The starting design is an antibody Fv modelled against the large ribosomal subunit protein bL27 of Flavobacterium psychrophilum, with both variable domains resting on the target's strands and adjoining loops.

Target: MAHKKGVGSSKNGRESESKRLGVKIFGGQAAIAGNIIVRQRGSKHNPGENVYMGKDHTLHARVAGLVKFQKKGENKSYVSVVAFEA

Starting design: VH: QVQLQQSGPRLVRPSQTLSLTCAISGDSIDTIDAAWSWIRQSPSRGLEWLGRTYAFFSGRNDYAVSVKSRITVNPDTSRNQFTLQLNSVTPEDTALYYCARMNQGYSDYADAFAYWGQGTLVTVSS VL: QSALTQPASVSGSPGQSITISCTGTSSMVRYIQFVSWYQQHPDKAPKVLLYEAKKRASGVSSRFSGSKSGNTASLTISGLQAEDQADYHCSSVDSNNAQVFGGGTKLTVL

Predicted structure:
Amino acid sequence: MAHKKGVGSSKNGRESESKRLGVKIFGGQAAIAGNIIVRQRGSKHNPGENVYMGKDHTLHARVAGLVKFQKKGENKSYVSVVAFEA
Amino acid sequence: QVQLQQSGPRLVRPSQTLSLTCAISGDSIDTIDAAWSWIRQSPSRGLEWLGRTYAFFSGRNDYAVSVKSRITVNPDTSRNQFTLQLNSVTPEDTALYYCARMNQGYSDYADAFAYWGQGTLVTVSS
Amino acid sequence: QSALTQPASVSGSPGQSITISCTGTSSMVRYIQFVSWYQQHPDKAPKVLLYEAKKRASGVSSRFSGSKSGNTASLTISGLQAEDQADYHCSSVDSNNAQVFGGGTKLTVL
Repeated sequence: MAHKKGVGSSKNGRESESKRLGVKIFGGQAAIAGNIIVRQRGSKHNPGENVYMGKDHTLHARVAGLVKFQKKGENKSYVSVVAFEA
Repeated sequence: QVQLQQSGPRLVRPSQTLSLTCAISGDSIDTIDAAWSWIRQSPSRGLEWLGRTYAFFSGRNDYAVSVKSRITVNPDTSRNQFTLQLNSVTPEDTALYYCARMNQGYSDYADAFAYWGQGTLVTVSS
Repeated sequence: QSALTQPASVSGSPGQSITISCTGTSSMVRYIQFVSWYQQHPDKAPKVLLYEAKKRASGVSSRFSGSKSGNTASLTISGLQAEDQADYHCSSVDSNNAQVFGGGTKLTVL
């Protein structure tokens, strides 16, 4: 926490758990290795190239690059990172 | 297959709001793999990107620094269209305005404006 | 001043090859790989030629090719033809997630 604003949550009031979920890095934005791209409860967004999923379904960039979202079928999206060339 | 059709007034008085509409056919505006932009062109400045909306990611917009204080781009998923509003216009805002779709996925045309509207020449004059 | 710089004009004779450069500021080096190129004939909307620096859009002649090195992307048109006379634009995303265009290049076919 993190990502947590300043001090612990009790000083700034509480955020609901749902306010911490969602897309953190949008399509076309740059990420570095390890960045969280999506926080989610299930697998609404799936890992594509250069993205991995943690045990909590969080999607992370494997490498630095531009984040891309791609639909697959009606109900699935994939999140990938197009690596920056060294 | 994807087509972008522009509409809106072609003459706007200084200090008023320039408003244009871009209607989309052949795809839904609410697709995760696209961003929807407004771009203008003038002889002195060439092509200038103004801003975009990611309709799928409701409320997410990016704007060029040069117009950020005056611009709004709004998606309307029920009508499959998006709008430009540019407030407090001056004659410097006279230009040919385009809407365009940028592909965001891994597929063809990634990171490029693959589809453009026909263009609307807007004159800002007293 | 644009973050991408193009020559204002280039010219060539039919059958020759010409190259149009698109040079970014130092902050653009990592973004040159995402450059797209557009052809624009008079009174027409731009049409995408290349994307991701080197990939041709569907239906675009193999006479159009792209390359990149350092902070510069290049469009090469081989076997120049009269219909290639047009304006050419490069574009890419920048480090602030904004889209930028070069100033454009007018190609004259002699």

Numbering is sequential along each chain; binder residues carry VH or VL, and unprefixed residues belong to the target. VH covers F26, G27 and the strand from K68 to K71, while VL meets L66 and the stretch from V82 to E85. All structures and outcomes are computed, and none has been confirmed by experiment.

The first trial makes VH F57S in CDR-H2, where the phenylalanine lies against V23, F26 and F69. Next to the parent, meaning the best design so far, the variant is predicted to bind about equally well, and it is not kept. Serine retains only F26, but neighbouring VH F56 now meets V23 and F26, which may compensate.

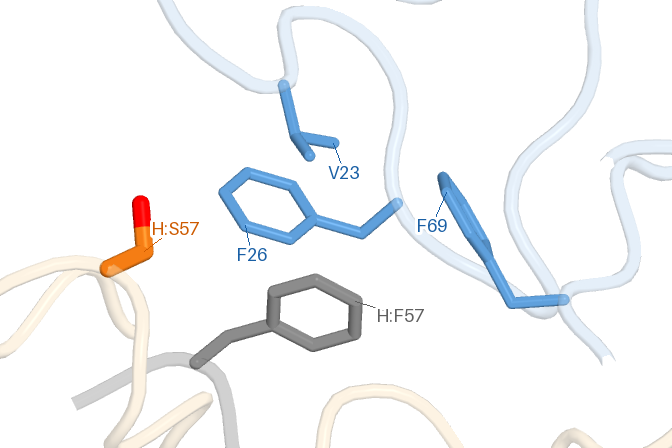
VH F57S, with the old side chain gray, the new one orange, and target residues V23, F26 and F69 blue. Throughout, dashed lines are the polar contacts of just the one model drawn; some don't hold up in repeat predictions, and the text doesn't count them.

Trial 2 pairs VH Y106N with VL N97L. The CDR-H3 tyrosine rests on Q70, S80 and V82, and the CDR-L3 asparagine on Q29. We expect binding on par with the parent's, and neither mutation is retained. VH N106 only grazes the target, VL L97 still meets Q29, and VL Q33 loses its hydrogen bonds. New contacts from VH D33 and VH F56 may offset these losses.

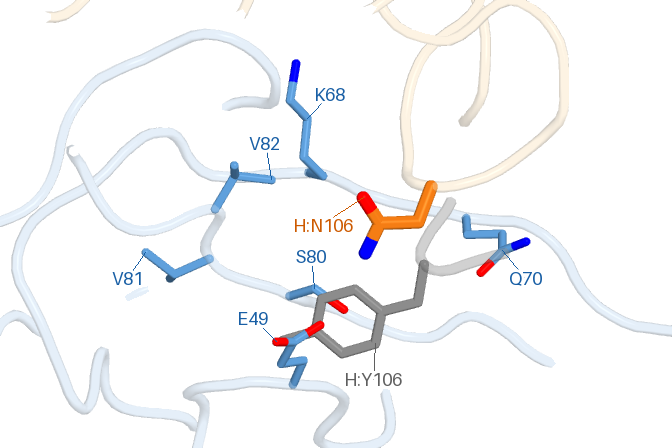
VH Y106N among E49, K68, Q70, S80 and V82.

Trial 3 introduces VH D33Y at a CDR-H1 aspartate that just brushes F69. The mutation probably compromises predicted affinity and is dropped. Tyrosine reaches F69, Q70 and K71, but VH I32 loses K71 and VH F57 loses F69, suggesting that the ring competes for surface its neighbours already cover.

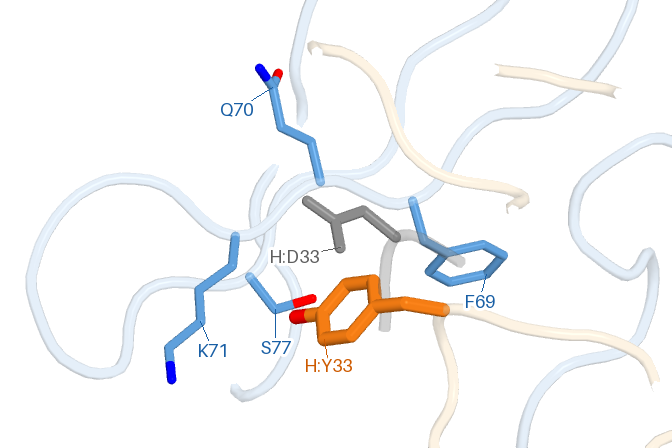
VH D33Y beside F69, Q70, K71 and S77.

Trial 4 makes VH A114D at a CDR-H3 position with no lasting target contact. Modelled binding improves slightly, and the variant becomes the parent. Aspartate does not engage the target either, so contacts do not explain the gain.

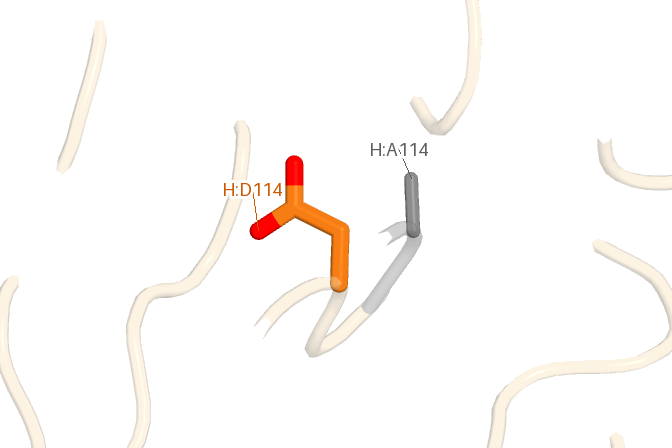
VH A114D, with no target residue close enough to draw.

Trial 5 combines VH Q104V in CDR-H3 with VL Y31F in CDR-L1. The glutamine touches G27 and the tyrosine F84. Next to the parent, this variant is predicted to bind better, and both mutations are carried forward. Valine keeps G27, phenylalanine meets A30 as well as F84, and VH I32 gains Q70. Less polar side chains plausibly suit these nonpolar patches, although neither mutation can be credited alone.

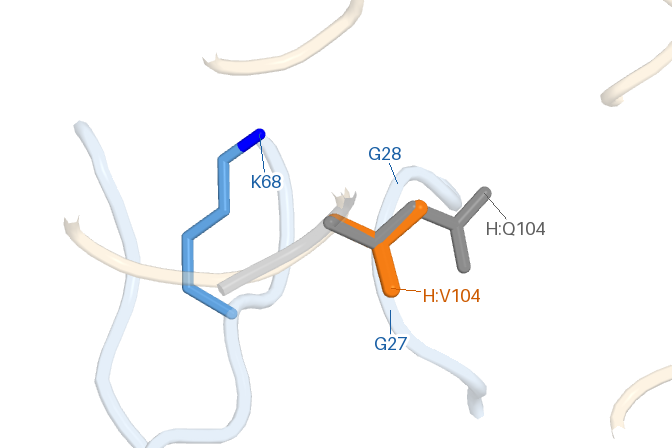
VH Q104V near G27, G28 and K68.

Trial 6 tests VL Q33L. This CDR-L1 glutamine lies against E85 and hydrogen-bonds to the backbone of A83 and E85. We expect binding to be probably weaker, so the parent stands. Leucine only skims those residues, and its lack of an amide to pair with the exposed backbone is the likely cost.

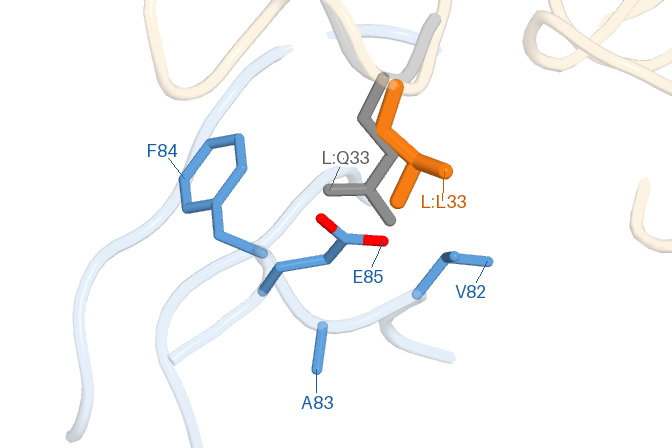
VL Q33L alongside V82, A83, F84 and E85.

Trial 7 makes VH Y54E in CDR-H2, where tyrosine covers F26 and G27 and hydrogen-bonds to the G27 backbone. The mutation severely compromises computed affinity and is discarded. Glutamate keeps only F26, and VH I32 and VL F31 also lose contacts, although VH R60 picks up H3. A charged carboxylate seems a poor replacement for a ring that both shields this loop and can donate a hydrogen bond.

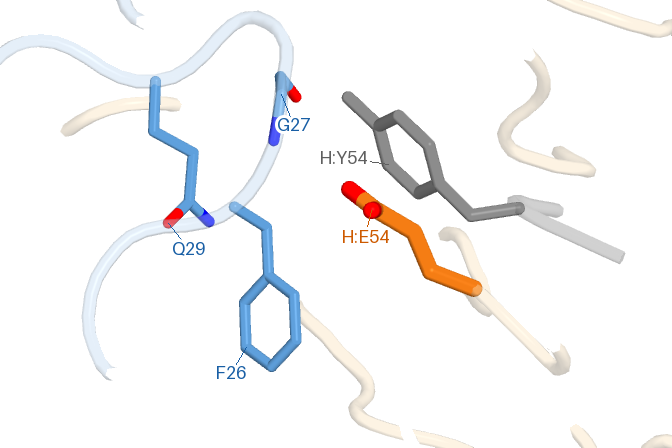
VH Y54E next to F26, G27 and Q29.

Trial 8 joins VH I32S with VH Y109P. The CDR-H1 isoleucine contacts F69, Q70 and K71, whereas the CDR-H3 tyrosine has no consistent target partner. Predicted binding persists about unchanged, and the parent stays. Serine holds only F69, and proline makes no stable contact. New packing of VH F56 against K44 and H45, and of VH F57 against H45, may make up the difference.

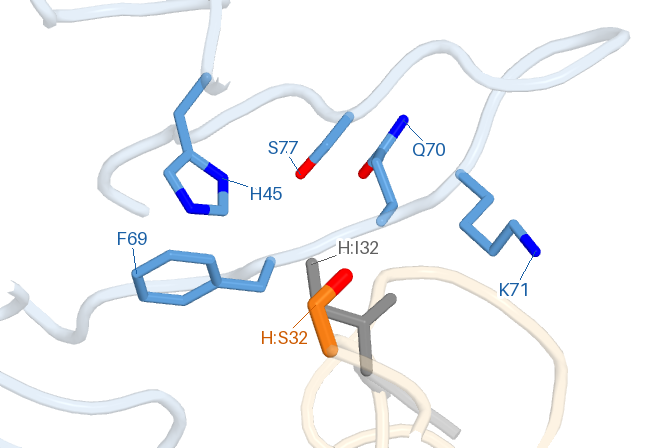
VH I32S with H45, F69, Q70 and K71.

Trial 9 introduces VH M102L at a CDR-H3 methionine with no persistent target contact. Next to the parent, the variant binds better in the prediction, and it becomes the new parent. Leucine also stays off the target. An effect on the shape of the loop is possible, but direct contacts offer no explanation.

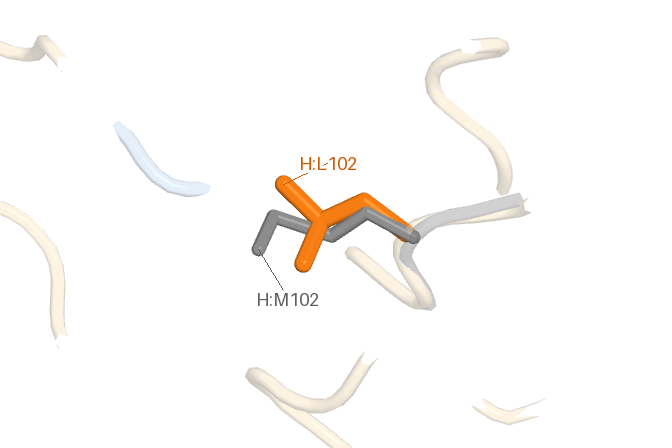
VH M102L, with no target residue within drawing range.

Trial 10 couples VH Y106V with VH D111T in CDR-H3. The tyrosine now spans E49, K68, Q70, S80 and V82, with its backbone hydrogen-bonded to Q70, and the aspartate forms a salt bridge with K68. We expect far weaker binding than the parent's, and the pair is dropped. Valine reaches only K68 and Q70, while threonine touches L66 and hydrogen-bonds to K68. Because an earlier parent tolerated VH Y106N in another pair, the lost charge pairing is a reasonable suspect, though it is not isolated here.

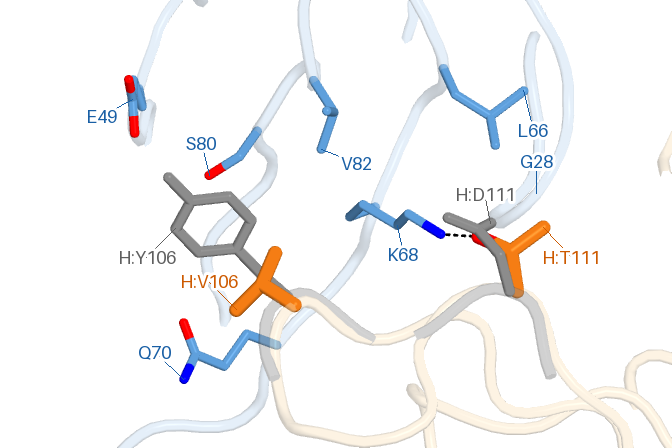
VH Y106V and VH D111T amid E49, L66, K68, Q70, S80 and V82.

Trial 11 combines VH Y106W, at the same tyrosine, with VL F34Y, at a CDR-L1 ring seated on L66, V82 and F84. Together they greatly compromise predicted affinity, and neither is kept. Tryptophan loses E49 and the backbone bond to Q70, and VH V104 loses a backbone bond to F69. VL Y34 trades packing against V82 for a hydrogen bond to its backbone. Extra bulk in CDR-H3, a hydroxyl in a hydrophobic patch, or both could be responsible.

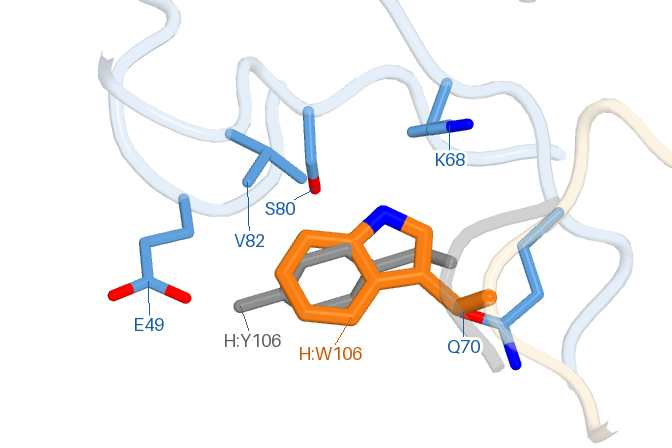
VH Y106W facing E49, K68, Q70, S80 and V82.

Trial 12 makes VH G105A, at a CDR-H3 glycine in marginal contact with K68 and F69. Modelled binding deteriorates, so glycine stays. Alanine touches these residues just as lightly. VH Y106 gains hydrogen bonds, but VH I32 loses Q70 and K71, and VH Y54 loses its packing against G27. The added methyl may alter the loop's backbone and shift how VH sits.

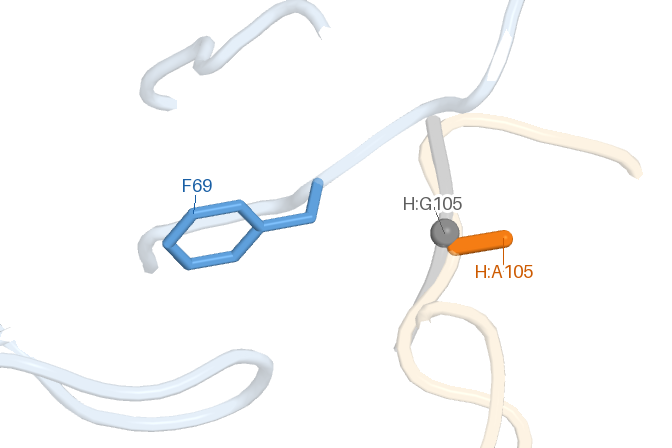
VH G105A near F69.

Trial 13 tests VH V104Y. In the current parent, valine fits against G27 and G28, and its backbone hydrogen-bonds to that of F69. Next to the parent, the variant is predicted to bind worse and is set aside. Tyrosine keeps only G27, and VH Y106 loses its backbone bond to Q70, although CDR-H3 makes new contacts elsewhere. The ring probably prevents the close approach that valine allows.

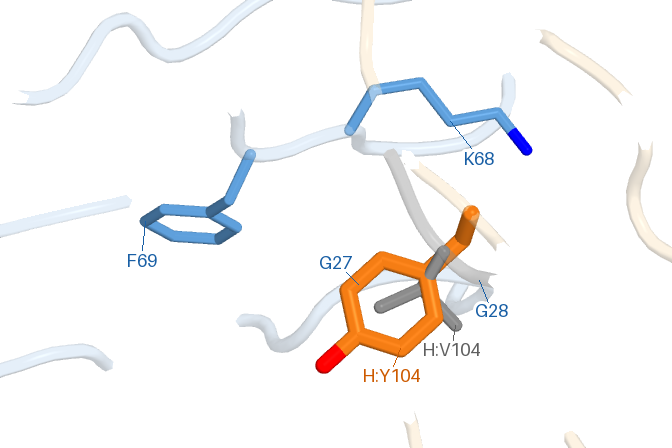
VH V104Y beside G27, G28, K68 and F69.

Trial 14 introduces VL R30E at a CDR-L1 arginine that leans on F84. We expect binding on par with the parent's, and the mutation is not adopted. Glutamate also leans on F84, suggesting that this contact depends little on charge.

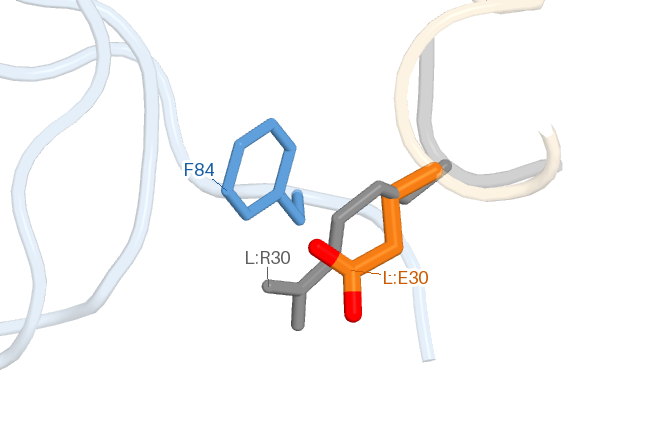
VL R30E next to F84.

Trial 15 makes VH V104L, again replacing the valine that meets G27, G28 and the F69 backbone. The mutation sharply compromises predicted affinity, and the parent is retained. Leucine keeps G27 but loses G28 and the backbone bond, while VH I32, VH Y54 and VH Y106 also shed contacts. With both leucine and tyrosine faring worse, valine's compact, beta-branched shape seems to matter more than hydrophobicity alone.

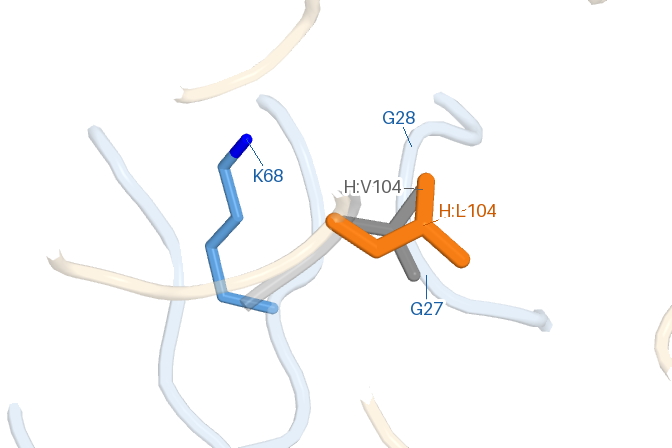
VH V104L with G27, G28 and K68.

The best design carries VH M102L, VH Q104V, VH A114D and VL Y31F. It is predicted to bind far better than the starting design, through a confidently modelled interface.

Final design: VH: QVQLQQSGPRLVRPSQTLSLTCAISGDSIDTIDAAWSWIRQSPSRGLEWLGRTYAFFSGRNDYAVSVKSRITVNPDTSRNQFTLQLNSVTPEDTALYYCARLNVGYSDYADAFDYWGQGTLVTVSS VL: QSALTQPASVSGSPGQSITISCTGTSSMVRFIQFVSWYQQHPDKAPKVLLYEAKKRASGVSSRFSGSKSGNTASLTISGLQAEDQADYHCSSVDSNNAQVFGGGTKLTVL

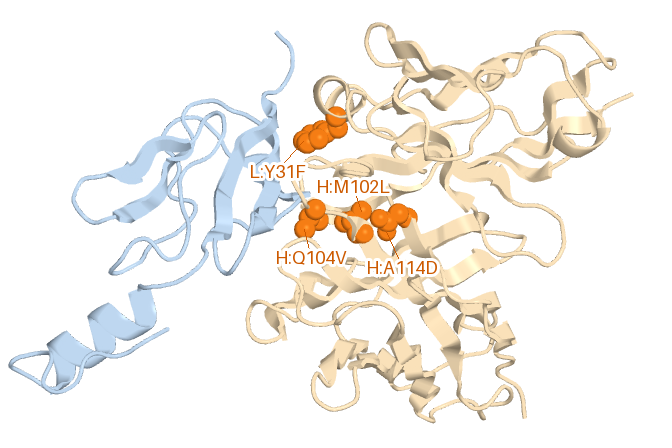
The final complex, with the target pale blue, the binder pale orange, and side chains that differ from the start as orange spheres.

For this target, the predictions favor an aromatic hydrogen-bond donor, VH Y54, over F26 and G27, and compact VH V104 and VH G105 where CDR-H3 approaches G28 and F69. Beside them, the best design keeps VH Y106 across the strands and acidic VH D111 against K68, although both are tested only in paired mutations. On the VL side, the favored arrangement places the nonpolar rings of VL F31 and VL F34 on the patch formed by A30, L66, V82 and F84, and probably needs the amide of VL Q33 for the A83 and E85 backbone. VH L102 and, slightly, VH D114 help without direct contact, while VH F57, VH I32 and VL R30 tolerate the replacements tried. The predictions disfavor enlarging VH V104 or VH G105, making VH Y54 acidic and, less certainly, adding bulk at VH D33 or removing the hydrogen bonds of VL Q33.